# Editing a nanobody against a cyanobacterial DUF2087 protein

The target was a DUF2087 domain-containing protein from Cyanophyceae, possibly a single domain of the full protein.

Target sequence: MIGRDQVKKMLSRLLNGGLLNRLPKKFSDTELLMASAASSFSAKQQYSEQEVNDHLVNWLRGFTDPTGLDHVTVRRCLIDLKFLLRNPSGSSYWTNEAKISSVLALEARSIHPRDVLSEIQREREARKRVARNDHE

Its site combined helices, short strands and loops, with hydrophobic patches set among charged side chains. The binder was a 118-residue nanobody, numbered here sequentially along the chain and not by an antibody scheme.

Starting binder: EVQLQESGGGLVQAGGSLRLSCAASGSIAGALYLGWYRQAPGKQREVVAVIVGRDKTDYVDSVKGRFTISRDNAKNTVYLQMNSLKPEDTAVYYCNVILDFPEITQEWGKGTLVTVSS

Predicted structure:
């Protein structure tokens, strides 16, 4: 199980260059990101495919570039890695709580990637102000 | 399929204790995951405590030091010991079991109500 600090460190590294436009190359980073996405769903609730799509579009907003990384890619990755399960017809989806908890500590479920990106942006603005003040 | 039945809920005053039980109709010894969840009125179901695999436990911050998840494989039972109960712990509590063989299956109990009065 990966804790709060390690998840924040990974997300900070991935989002240091701005909006995420692809799945991470490193498998462990992709696995952590998918665990975070899956943890945003309600446990026990069954979702239609459209409800999964709508949820993922909303979850991805604010930290991804949808022209490079969209909800379809994320949904397929969640299924492939077993964070999200579905019946054979694809009419119903639900979270695999065992898979999520094998990767992500409960304390880390509160971390949203868009909040990490916002913090990076705030830190950069603060450094600009300090540097500017030092020259004035 | 494995069926789950929670018991041990009830009305208790703040500061009190309850022990919840989740009896499984089949073996939980090989379970991938054992969990306790709760749902307060008007809120989403939230995870409270988990056992991942054989013995790795984790808790949500709001219950750390107060709640203890455990299991008795001989009795096919999962427990939640709840101490120092607070009114905000009032919810319906559900157990969850995930088994791997022959395929991943996820089972939920029907829930047991815990009411903590001030």

At the start, the binder's CDR1 and CDR3 met the target helix carrying Glu97, Ala98 and Ser101, while CDR2 covered target Met1 and Leu106. The framework touched target Ala43 and Lys44, and its Asp61 formed a salt bridge with target Arg4.

All structures and binding outcomes here were computed, and none was tested by experiment. Each trial edited the best design so far, called the incumbent, and was compared with it.

## Trial 1: D58S+I98L

The verdict on D58S+I98L was a greatly impaired binder in prediction. In the incumbent, CDR2 Asp58 lay against target Met1 and Leu106 and hydrogen-bonded to the Leu106 backbone, while CDR3 Ile98 touched target Glu97 and Ala98. The variant had no reliable pose. Serine may be too short for that bond, and leucine branches differently from isoleucine, so either edit could have been responsible.

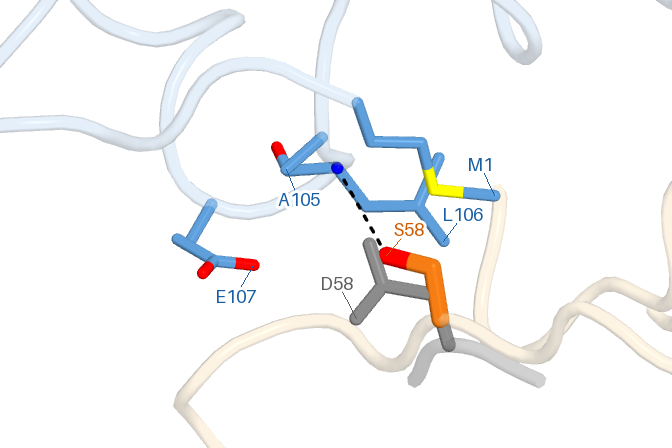
D58S beside target Met1, Ala105, Leu106 and Glu107, with the old side chain gray, the new one orange and target residues blue. These views use one predicted model apiece and draw its polar contacts as dashes; the text goes by what most predictions agree on, which may be fewer bonds.

## Trial 2: Y33S+Q106D

With Y33S+Q106D, predicted affinity diminished sharply. CDR1 Tyr33 had covered target Glu97, Ala98 and Ser101, and CDR3 Gln106 had hydrogen-bonded to the backbone of target Thr95. The variant could not be placed with confidence. Serine gave up a broad aromatic surface and aspartate could not donate a hydrogen bond as glutamine can, both plausible costs.

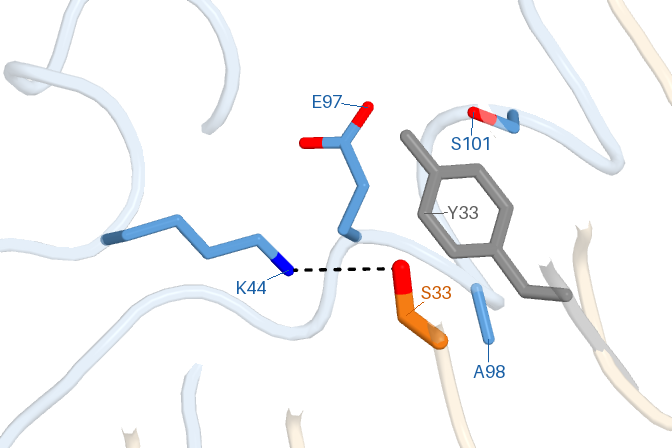
Y33S with target Lys44, Glu97, Ala98 and Ser101.

## Trial 3: F101P+T105S

Modelled binding improved with F101P+T105S. Neither CDR3 position touched the target consistently, before or after. Elsewhere, binder Arg45 gained a hydrogen bond to the backbone of target Ala43, and binder Ile104 came to rest on target Leu85. The effect was probably indirect, since proline restricts a loop's backbone and serine relieves crowding. Both edits were carried forward.

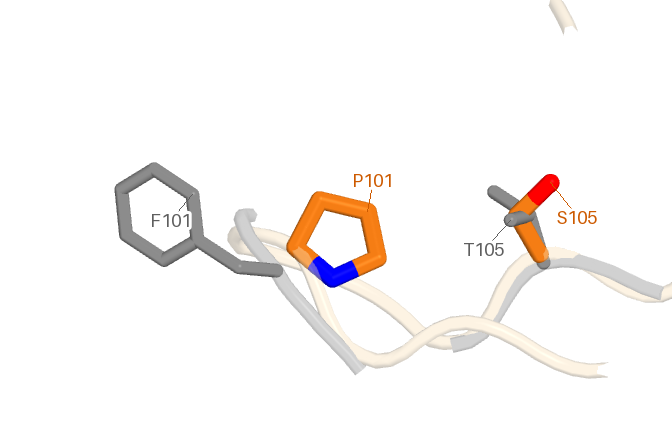
F101P and T105S, with no target residue near enough to be drawn.

## Trial 4: N96Y+D100E

N96Y+D100E moved predicted binding up. At the base of CDR3, the binder's Asn96 had only grazed target Glu97, whereas the larger tyrosine packed against it. Binder position 100 stayed without a lasting contact.

Binder Glu103 gained a salt bridge to target Lys82 and contact with Leu85, and binder Lys64 paired with target Glu107. The contacts gained in trial 3 disappeared, as did the bond from binder Gln106 to target Thr95. The ring may have filled a gap and reseated the loop, though its effect was not isolated. Both edits entered the incumbent.

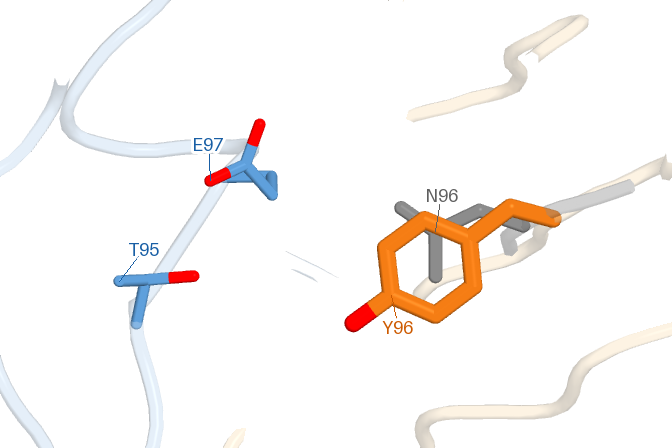
N96Y with target Thr95 and Glu97.

## Trial 5: Y96N+S105T

Introducing Y96N+S105T was predicted to impair binding severely. These reversions left the binder's Asn96 scarcely reaching target Glu97 and its Thr105 without a stable contact. Binder Gln106 recovered its bond to target Thr95, but binder Glu103 left target Lys82 and Leu85, and binder Val52 left target Met1. The retained Pro101 and Glu100 were evidently not enough to sustain the earlier gains.

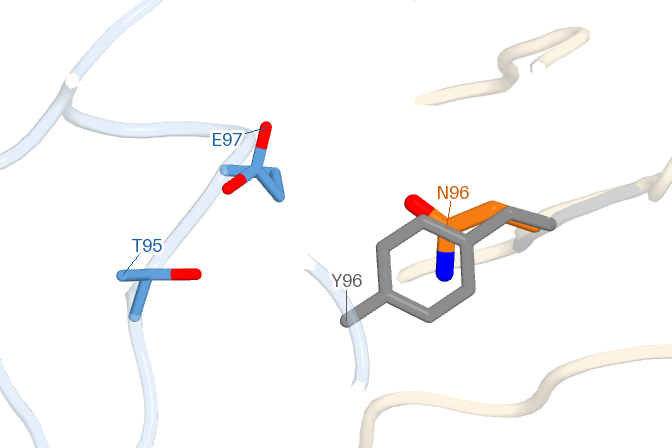
Y96N with target Thr95 and Glu97.

## Trial 6: Y96Q+I98P

The Y96Q+I98P variant was computed to be much looser than the incumbent. Binder Gln96 touched target Lys44 in place of Glu97, and binder Pro98 lost isoleucine's hold on target Glu97 and Ala98. The backbones of binder Gln106 and Glu107 bonded to target Lys44, while binder Arg45 moved off it. Those new bonds apparently could not replace the packing against the helix.

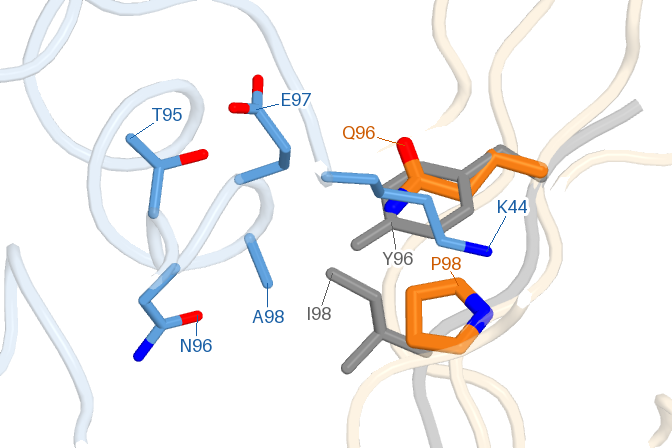
Y96Q and I98P with target Lys44, Thr95, Asn96, Glu97 and Ala98.

## Trial 7: Y33F+D58E

For Y33F+D58E, the predicted verdict was a far weaker binder. No trustworthy pose emerged, although both edits were conservative. Phenylalanine kept the ring that had covered the target helix but lacked the hydroxyl. Glutamate kept the charge of binder Asp58, but its extra carbon may have spoiled the fit to the target's Leu106 backbone.

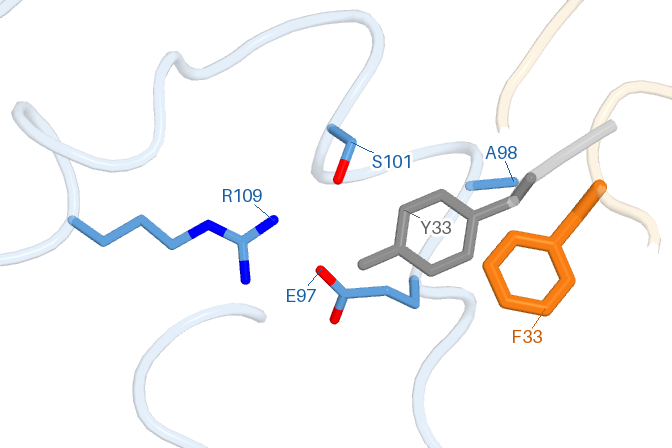
Y33F with target Glu97, Ala98, Ser101 and Arg109.

## Trial 8: V52G+D58E

Expected affinity fell steeply with V52G+D58E. CDR2 Val52 had nestled against target Met1, Ser101 and Ser102, and glycine left no side chain to do so. The pose was again uncertain. The shared D58E edit cast suspicion on lengthening binder Asp58, but losing the valine could also have accounted for this result.

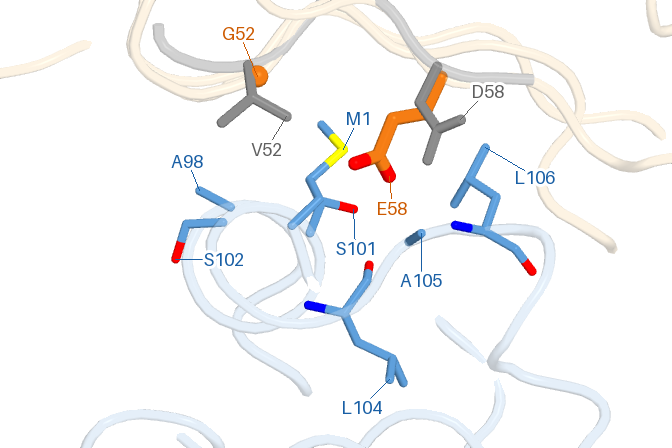
D58E and V52G laid onto the earlier design's pose, with target Met1, Ala98, Ser101, Ser102, Ala105 and Leu106.

## Trial 9: I98F+P102I

Modelled binding deteriorated greatly with I98F+P102I. Binder Phe98 kept contact with target Ala98 but not Glu97. In CDR3, Pro102 had brushed target Leu85, Trp94 and Asn96, while isoleucine brushed only Leu85. Binder Glu103 also lost target Lys82 and Leu85. A poorly fitting ring, a more flexible loop or both may have offset the added hydrophobic bulk.

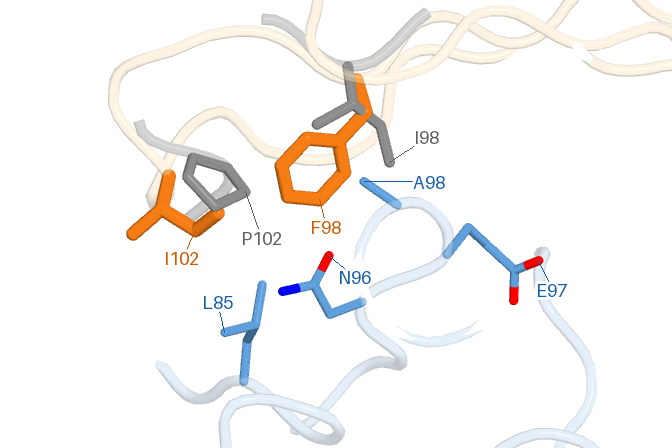
I98F and P102I with target Leu85, Asn96, Glu97 and Ala98.

## Trial 10: K56T+D58Y

K56T+D58Y sent predicted binding far down. Both CDR2 residues had rested on target Met1, and the variant had no dependable pose. Threonine lacked lysine's reach, and tyrosine put a bulky ring where a small carboxylate had met the target backbone. Small, longer and aromatic replacements for binder Asp58 had now all fared badly, though always alongside another edit.

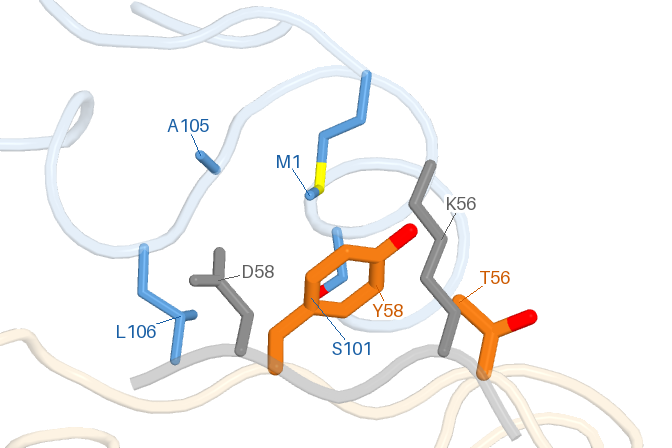
D58Y and K56T with target Met1, Ser101, Ala105 and Leu106.

## Trial 11: Y96N+Q106D

Introducing Y96N+Q106D brought a large predicted impairment. In the incumbent, binder Tyr96 lay on target Glu97 and binder Gln106 on target Trp94. The variant's placement was unresolved. Shortening both side chains probably removed useful packing, and a charged aspartate would be an awkward neighbor for the tryptophan ring.

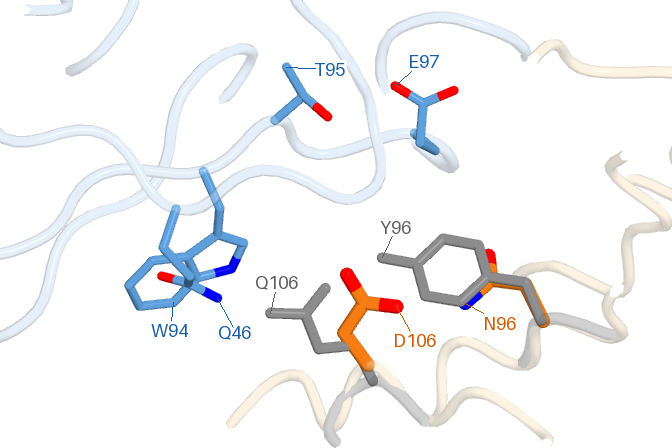
Q106D and Y96N laid onto the earlier design's pose, with target Gln46, Trp94, Thr95 and Glu97.

## Trial 12: L32I+K56R

The L32I+K56R variant was predicted to be about on par with the incumbent. CDR1 Ile32 packed on target Ala98, which leucine had only skimmed. Binder Arg56 lay on target Met1 as lysine had, consistent with both being long and positively charged. Binder Val52 lost Met1, suggesting that this contact was dispensable. Neither edit was kept.

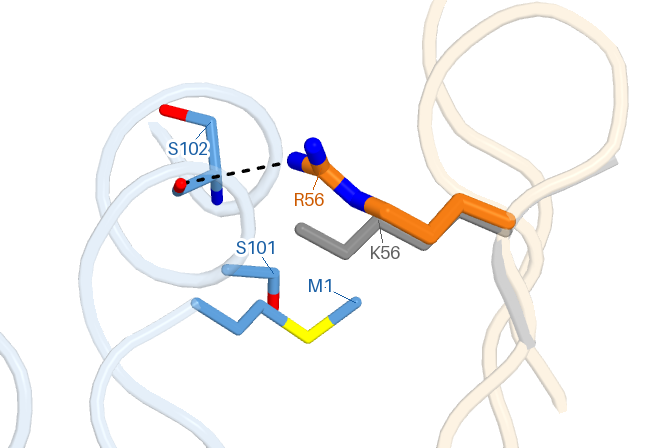
K56R with target Met1, Ser101 and Ser102.

## Trial 13: Y33F+S105T

The computed verdict on Y33F+S105T was a heavily impaired binder. Binder Phe33 preserved the packing on target Glu97, Ala98 and Ser101, and binder position 105 still made no lasting contact, so the local contacts did not explain the drop. Binder Glu103 did leave target Lys82 and Leu85, as in trial 5. Threonine may have disturbed CDR3 in both trials, but a role for the missing Tyr33 hydroxyl remained possible.

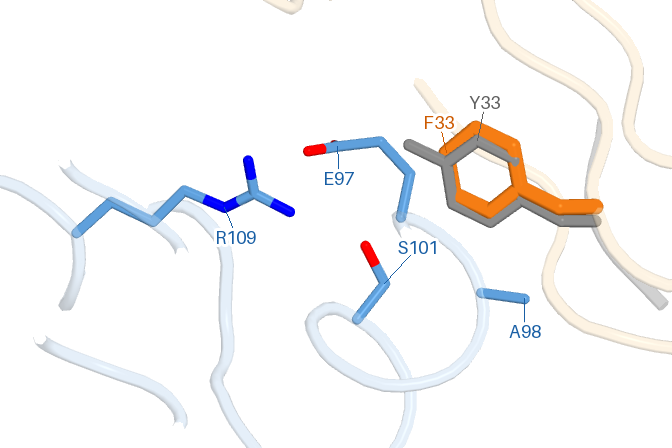
Y33F with target Glu97, Ala98, Ser101 and Arg109.

## Trial 14: L32Y+I98L

Predicted affinity was much diminished by L32Y+I98L. Binder Tyr32 lost even the light touch on target Ala98, while binder Leu98 gave up target Glu97 and hardly reached Ala98. Binder Val52 slipped off target Met1 and Ser102, and the salt bridge from binder Glu103 to target Lys82 broke. As with proline and phenylalanine, the poorer packing at position 98 suggested that isoleucine's shape mattered.

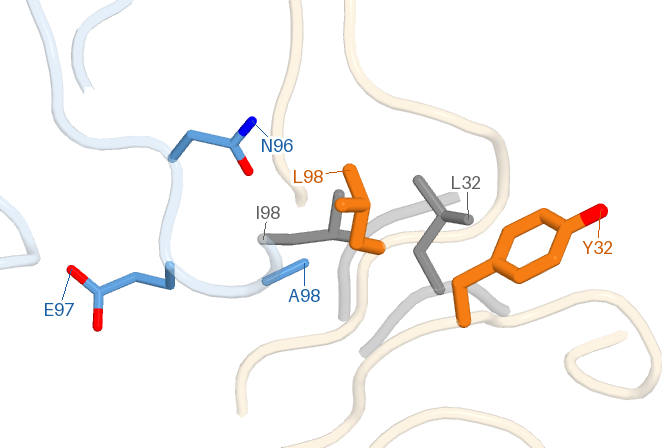
I98L and L32Y with target Asn96, Glu97 and Ala98.

## Trial 15: E103I+Q106L

Modelled binding deteriorated with E103I+Q106L, though less than in the other losses. Binder Ile103 kept neither the salt bridge to target Lys82 nor the contact with Leu85. Binder Leu106 stayed on target Trp94 and added Gln46.

Target Lys44 exchanged binder Arg45 for Tyr96 and for backbone bonds from binder Ser105 and Glu107, while binder Tyr37 lost its hydrogen bond to target Glu97. The new contacts may have partly compensated for the loop's release from Lys82.

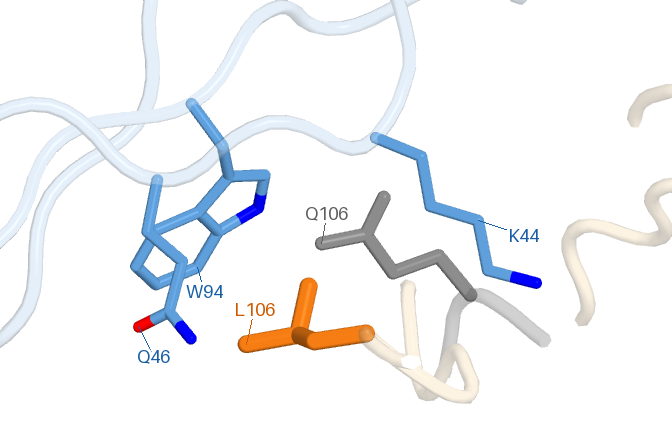
Q106L with target Lys44, Gln46 and Trp94, the old binder laid onto the new pose.

## Trial 16: Y33P+Y59D

Y33P+Y59D took predicted binding down by a wide margin and left no credible pose. Proline removed the CDR1 ring from the target helix and may have distorted the binder's backbone. CDR2 Tyr59 had only fringed target Leu106 and Glu107, but aspartate there could have been repelled by that glutamate.

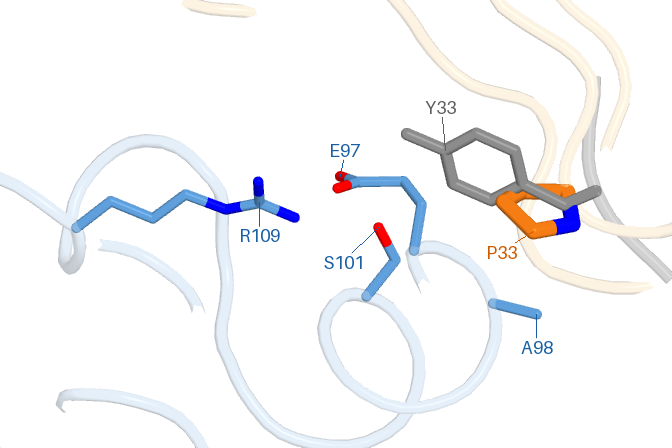
Y33P with target Glu97, Ala98, Ser101 and Arg109.

## Trial 17: L34M+P102Y

Introducing L34M+P102Y improved predicted binding. CDR1 position 34 had no persistent target contact with either residue. In CDR3, where proline had made only glancing contacts, Tyr102 packed on target Leu85 and hydrogen-bonded to Lys82. A ring with a polar tip suited this hydrophobic and charged pair, offering a bond that isoleucine could not in trial 9.

Binder Tyr96 added contact with target Lys44 as the like-charged binder Arg45 moved away, and binder Tyr37 lost its bond to target Glu97. The contacts pointed to P102Y, but an internal effect of L34M could not be excluded. Both edits were kept.

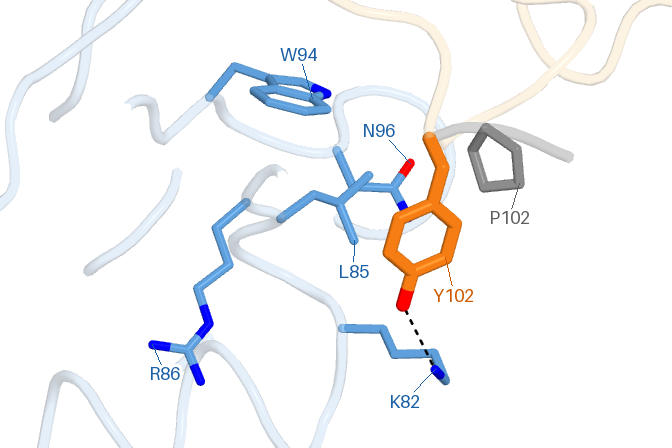
P102Y with target Lys82, Leu85, Arg86, Trp94 and Asn96.

## The overall best design

The best design came from trial 17 and carried L34M+N96Y+D100E+F101P+P102Y+T105S. It was predicted to bind far better than the start, with a confidently modelled interface.

Final binder: EVQLQESGGGLVQAGGSLRLSCAASGSIAGALYMGWYRQAPGKQREVVAVIVGRDKTDYVDSVKGRFTISRDNAKNTVYLQMNSLKPEDTAVYYCYVILEPYEISQEWGKGTLVTVSS

Its CDR3 lay along target Trp94, with backbone hydrogen bonds from binder Pro101 and Glu103 and packing from Ile104 and Ser105. Binder Ser105 also hydrogen-bonded to target Lys44 and Gln46.

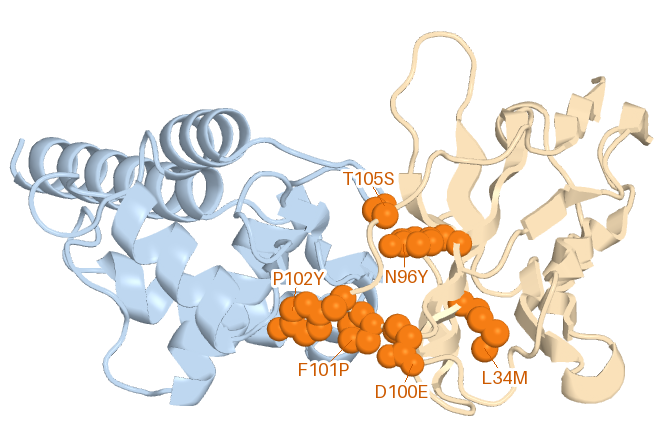
The final complex, with the target pale blue, the binder pale orange and the side chains that differ from the start as orange spheres.

## What the target wants from a binder

The predictions favored close packing on the target helix around Glu97, supplied by aromatic Tyr33 and Tyr96 and beta-branched Ile98 on the binder. At target Met1 and Leu106, they favored the binder's short Asp58, bonded to the backbone and surrounded by valines 47, 50 and 52. Binder Asp61 and Lys64 complemented target Arg4 and Glu107, although neither was edited.

At target Lys82 and Leu85, they favored side chains offering both packing and a polar end, such as the binder's Tyr102 or, earlier, Glu103. Pro101 and the small Ser105 accompanied a CDR3 that settled along target Trp94. The pair L32I+K56R was tolerated.

The predictions disfavored variants that replaced binder Tyr33, Asp58, Tyr96 or Ile98, even conservatively, and those with Gly52, Ile103, Thr105 or Asp106. Because every edit came with a partner, these preferences are inferences from pairs, firmest where a position gave the same result with different partners.